Engineer: The target is an acyl-CoA thioesterase from Pseudomonadota.

Target sequence: MSETDGTEPHGALPDEQPTIRVTAMPADANFYGDMFGGWLVGQMDLAASAFASRYSRGRAVLVAIEGIAFLRPVRAGDELSIYTRLDRLGRSSMRIAVQAWSRPRDGDAAAKVTDGIITFVAVDEAGRPRAVEPG

Starting minibinder: SEELERAILEKAREVVRDAVERGVVPNEDEQLIQLVAEFIAYFMQSTGLTSTSQMEAKLVDLGGLWALNLRLR

Folding the sequences together gives this model.
Amino acid sequence: MSETDGTEPHGALPDEQPTIRVTAMPADANFYGDMFGGWLVGQMDLAASAFASRYSRGRAVLVAIEGIAFLRPVRAGDELSIYTRLDRLGRSSMRIAVQAWSRPRDGDAAAKVTDGIITFVAVDEAGRPRAVEPG
Amino acid sequence: SEELERAILEKAREVVRDAVERGVVPNEDEQLIQLVAEFIAYFMQSTGLTSTSQMEAKLVDLGGLWALNLRLR
């Protein structure tokens, strides 16, 4: 087992299309160039919201954010890539697994910066839960 | 509003204090309190809540790492 040492600490991005890919802009960073946590969770929410609305073919609303822990900071200038998948489907609820990865502007190495579960509930025009009828 | 911002910070302090009591985090770290406040603020804005009493917030242990859970009541 002499070949396990070749793995770099930085990882490869997930082998799928990201739900969101954006550049971390200085306007959303603190004085030291680290992106605010609120900005990061906002991007994760936007990605999960897009997934939920598309999956349920209608309006879906945020009801819970679970398991969010920062593994490393995101720096202004980094490319942030956010991936979503359905973790579990209830009658009106969608638990969406969300991963956020960053890549330095001038390099190839990506690293996971956080992940978590964001739960959305499909709603009707009155804001009441509706059954999810995937397409 | 300043009153809402103050309430959010107070809630964040309560969340972190509870986590210290449960052994999830070692102390009432001000950077963690600020981070939790930012998440609460975001969650309220996104869900349209106007009072922290309309939501639950809790730090939990996930395999030796803390994580934040936020949920509508």

Analyst: All structures and binding changes here are computed predictions, not laboratory measurements.

Engineer: The first candidate is F43E. In the binder's second helix, Phe43 rests against the target's Leu62, Val63, Ala64 and Ile65. What does glutamate do there?

Analyst: It is expected to reduce affinity, so the starting sequence remains the working design. The binder can no longer be placed reliably, probably because a charged group is a poor substitute for a ring covering a nonpolar stretch of strand.

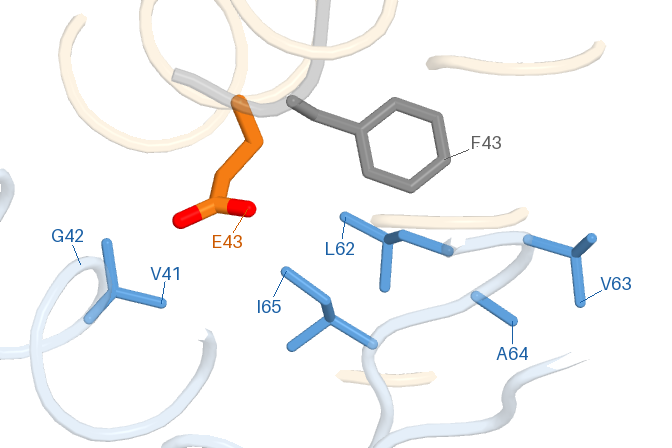
F43E overlaid on the earlier pose near target Leu62 to Ile65, with the old side chain gray, the new one orange and target residues blue. Only one of the repeated predictions is pictured each time, with dashes for its possible hydrogen bonds; only those that persist from model to model count as bonds in the text.

Engineer: Arg71, on the binder's second strand, forms a salt bridge with target Glu66. How does R71V fare?

Analyst: The modelled interaction gets weaker, and arginine stays. No dependable binding arrangement emerges, so the cause is uncertain. Valine gives up both length and charge, and this swap cannot separate the two.

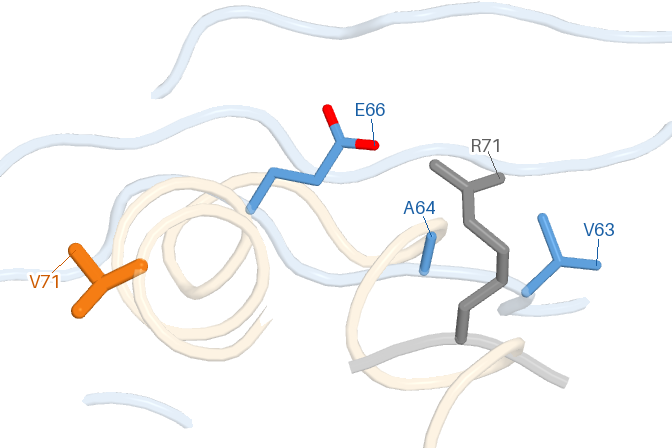
R71V overlaid on the earlier pose, beside target Val63, Ala64 and Glu66.

Engineer: Next door, binder Leu72 touches target Val63 and shares a backbone hydrogen bond with it. What about L72P?

Analyst: Predicted binding is about the same, and the swap is not kept. Proline, which has no amide hydrogen, loses the backbone bond and only grazes Val63. The binder's Arg71 also loses its salt bridge, which suggests this end of the strand can loosen at little cost.

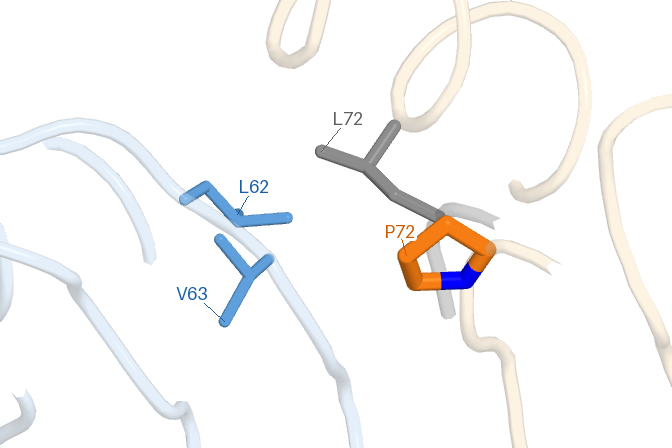
L72P beside target Leu62 and Val63.

Engineer: Back in the binder's second helix, Phe39 contacts target Gly37, Val41, Ile68 and Phe70. What happens with F39V?

Analyst: This candidate is predicted to bind far better and becomes the working design. Valine keeps the contacts with Val41 and Phe70 and gives up the others. Touching less does not itself explain the gain, but the ring may have been too bulky for the helix to settle comfortably against the target.

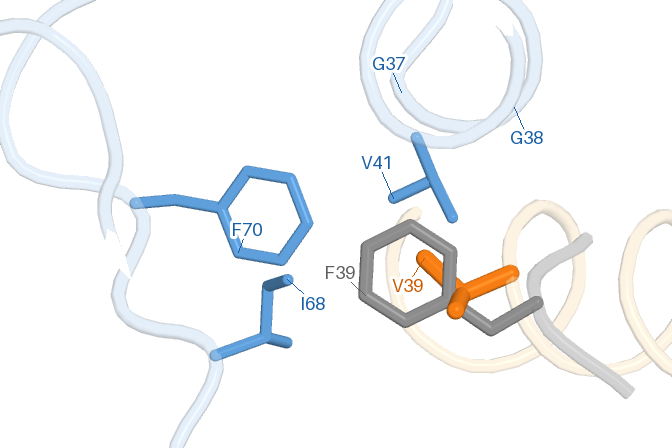
F39V among target Gly37, Gly38, Val41, Ile68 and Phe70.

Engineer: A turn along, binder Tyr42 lies against target Val41, Gly42 and Asp45, and hydrogen-bonds to that aspartate. How does Y42N compare?

Analyst: It is expected to hurt badly, so tyrosine stays. The prediction no longer settles on a trustworthy complex. Asparagine can form hydrogen bonds too, but it is probably too short to reach Asp45 while covering the target's helix as the ring does.

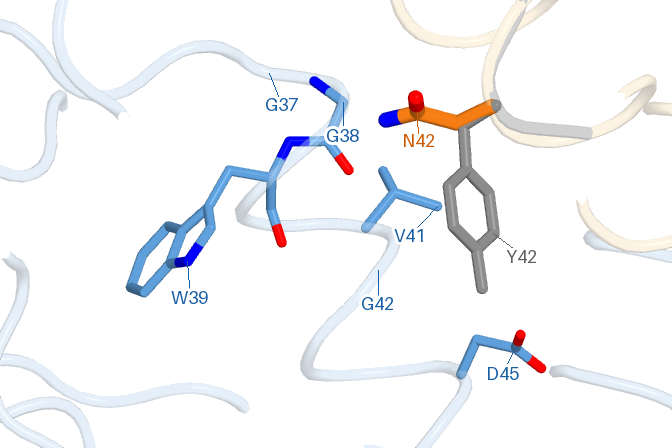
Y42N overlaid on the earlier pose, near target Val41, Gly42 and Asp45.

Engineer: On the second strand, binder Leu68 pairs its backbone with target Gly67 and Ile68, and also nestles against that isoleucine. What does L68E do?

Analyst: The modelled interaction gets much weaker, with no reliable placement of the binder, and the swap is dropped. Glutamate could in principle make the same backbone bonds, so the likely trouble is a charge beside the target's nonpolar Ile68.

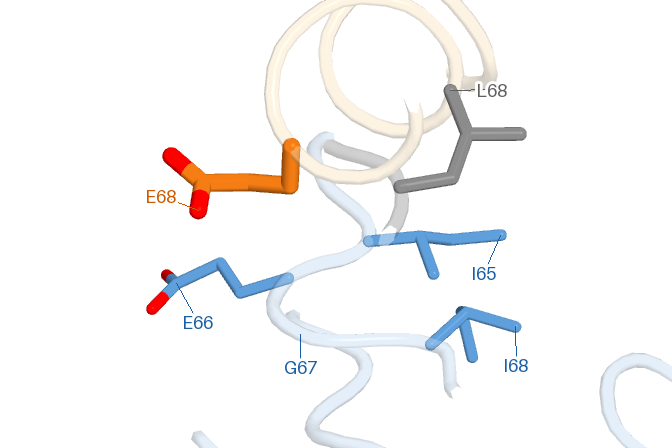
L68E alongside target Ile65, Glu66, Gly67 and Ile68.

Engineer: The binder's own Leu62, on its first strand, touches target Gly67. What comes of L62K?

Analyst: It is expected to enhance affinity, and it joins F39V in the working design. Lysine still touches Gly67, now hydrogen-bonds to its backbone, and forms a salt bridge with target Asp115. Its hydrocarbon stem seems to stand in for leucine while its charged tip reaches polar partners that leucine cannot use.

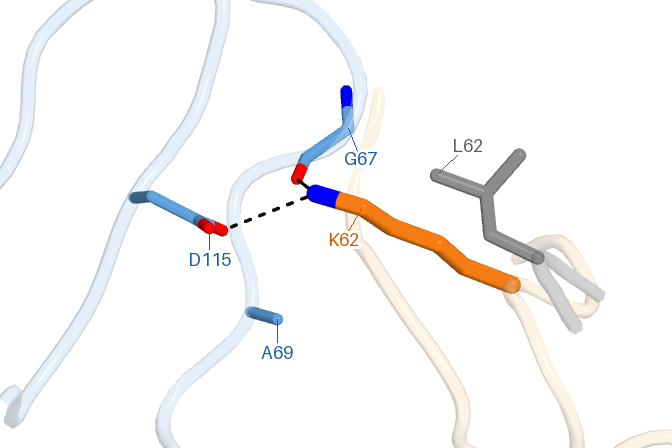
L62K with target Gly67, Ala69 and Asp115.

Engineer: Binder Asn69 sits against target Glu66 and hydrogen-bonds to the backbone of target Gly67. And N69D?

Analyst: Expected affinity hardly moves, so asparagine remains. Aspartate loses the contact with Glu66 but keeps a hydrogen bond to Gly67, which may be why the added negative charge is tolerated.

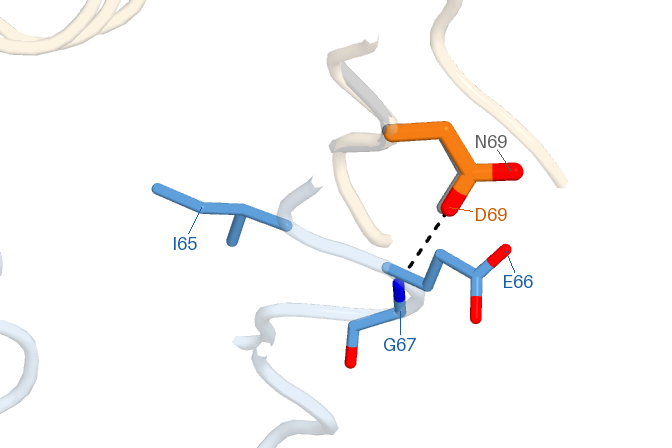
N69D next to target Ile65, Glu66 and Gly67.

Engineer: Ser46, in the binder's second helix, hydrogen-bonds to target Asp45. What is the prediction for S46T?

Analyst: It is predicted to be harmless but no improvement, and is not carried forward. Threonine loses that bond and instead leans on target Leu62. The new nonpolar contact may offset the lost polar one.

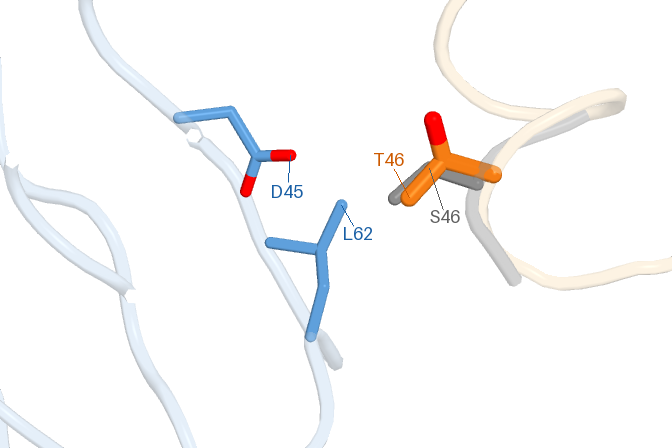
S46T near target Asp45 and Leu62.

Engineer: Glu56, on the binder's first strand, has no lasting contact with the target. Does E56D matter?

Analyst: The modelled interaction is essentially unchanged, as is the working design. Aspartate makes no consistent contact either, so trimming this side chain while keeping its charge presumably leaves the interface alone.

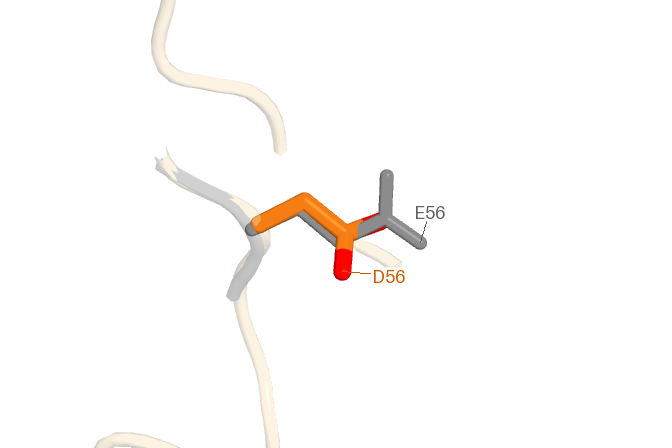
E56D, with no target residue close enough to be drawn.

Engineer: Binder Leu70 contacts target Ile65 and pairs with it backbone to backbone. How does L70A turn out?

Analyst: It is predicted to bind about as well, and leucine is retained. Alanine preserves both the pairing and the contact, although the salt bridge from binder Arg71 to target Glu66 disappears. The backbone appears to matter more here than side-chain size.

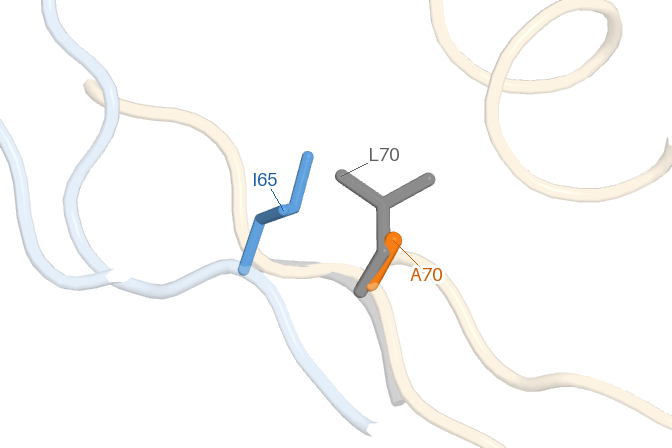
L70A beside target Ile65.

Engineer: Returning to binder Leu72, with its backbone bond and packing against target Val63, what about L72A?

Analyst: Little change in affinity is expected, and the swap is set aside. Alanine holds the backbone bond but loses the packing, implying that leucine's side chain contributes little.

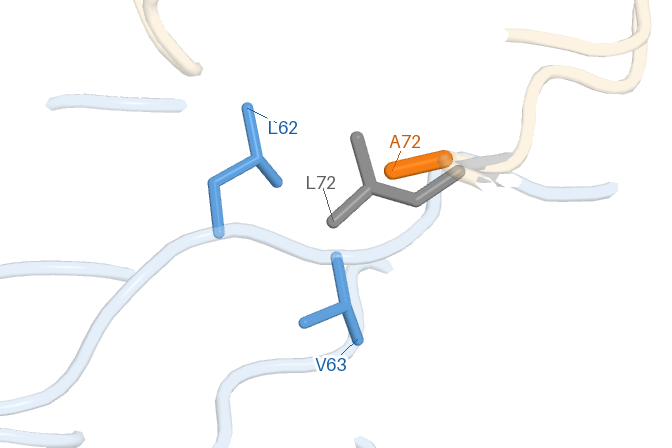
L72A near target Leu62 and Val63.

Engineer: And L72V, replacing that same leucine opposite target Val63?

Analyst: That is also predicted to be harmless, without displacing the working design. Valine keeps both the bond and the packing. With proline, alanine and valine all comparable to leucine, this position looks permissive.

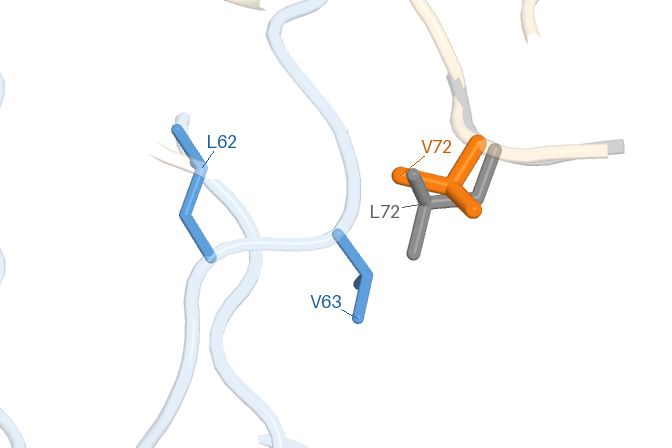
L72V with target Leu62 and Val63.

Engineer: Leu65, early in the binder's second strand, only brushes target Leu71. What does L65P do?

Analyst: The modelled interaction holds steady, and leucine stays. Proline makes the same glancing contact. It often disrupts strands, but this position lies outside the stretch that pairs with the target, which may explain the tolerance.

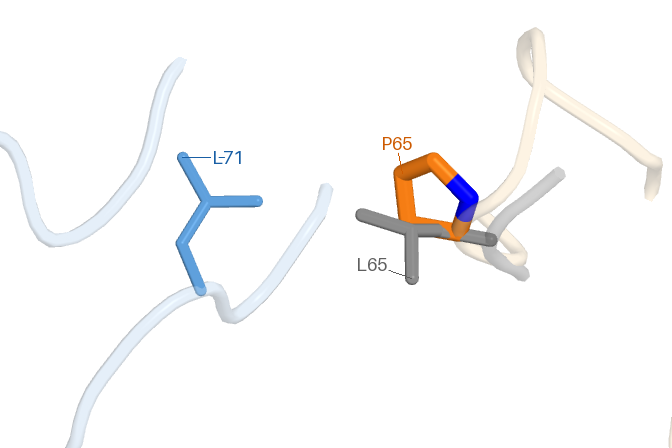
L65P beside target Leu71.

Engineer: In the working design, binder Arg71 touches target Ala64 as well as forming its salt bridge to Glu66. How about R71K?

Analyst: Predicted affinity is much the same, so arginine is kept. Lysine stays against Ala64 but does not form the bridge, which therefore seems dispensable in this design. Set beside the earlier valine, this suggests that a long or positively charged side chain matters more than that particular pairing.

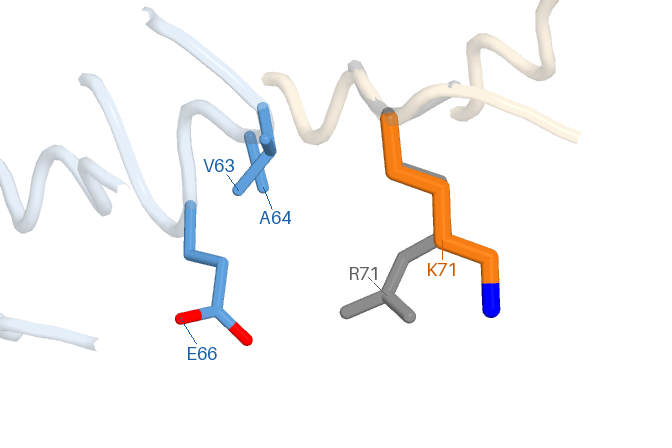
R71K near target Val63, Ala64 and Glu66.

Engineer: Glu38, in the binder's second helix, rests on target Phe36 and hydrogen-bonds to the backbone of target Gly37 and Gly38. What follows from E38Y?

Analyst: It is predicted to be very harmful and is rejected. Tyrosine touches Gly38 but loses the hydrogen bonds. Binder Ser46 also loses its bond to target Asp45, and binder Arg71 its bridge to target Glu66. The carboxylate probably caps exposed backbone amides at the start of the target's helix, and a bulky ring in its place may shift the whole binder.

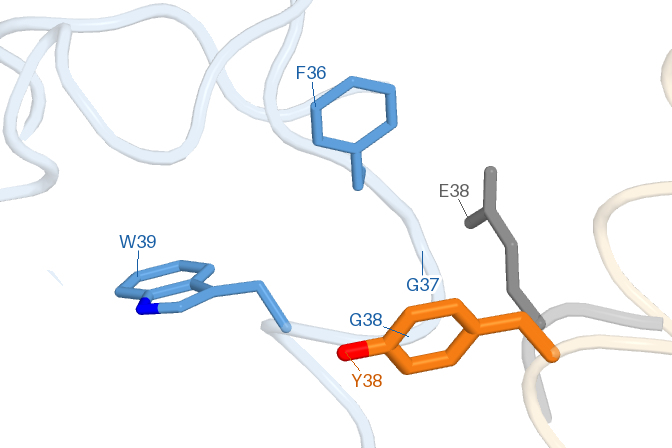
E38Y among target Phe36, Gly37, Gly38 and Trp39.

Engineer: Which candidate ranks highest overall?

Analyst: The one carrying F39V+L62K, which has a confidently modelled interface and is predicted to bind far better than the start.

Its sequence: SEELERAILEKAREVVRDAVERGVVPNEDEQLIQLVAEVIAYFMQSTGLTSTSQMEAKLVDKGGLWALNLRLR

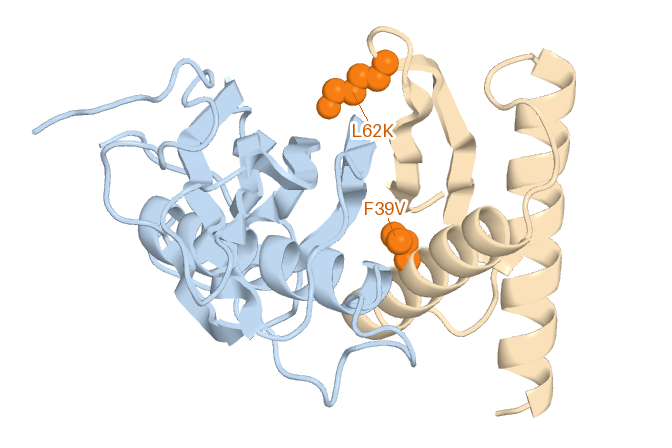
The final complex, with the target pale blue, the binder pale orange and the side chains changed by F39V+L62K as orange spheres.

Engineer: So what does this target want from a binder?

Analyst: The predictions favor a helix and a strand working together. On the binder's helix, they favor glutamate at 38 to meet the backbone of target Gly37 and Gly38, and a compact nonpolar residue at 39 against target Val41 and Phe70. Tyrosine at 42 reaches target Asp45, while phenylalanine at 43 covers the target's strand from Leu62 to Ile65.

The binder's strand pairs with the target's backbone through positions 68, 70 and 72. Here the predictions prefer a nonpolar side chain at 68 and a long, positive one at 71, with lysine at 62 on the neighboring strand reaching target Asp115. Binder positions 70 and 72 tolerate smaller side chains, and the swaps at 46, 56, 65 and 69 make little predicted difference.

The choices expected to hurt are a negative charge at binder position 43 or 68, a bulky ring at 38 or 39, a short polar residue at 42, and valine at 71.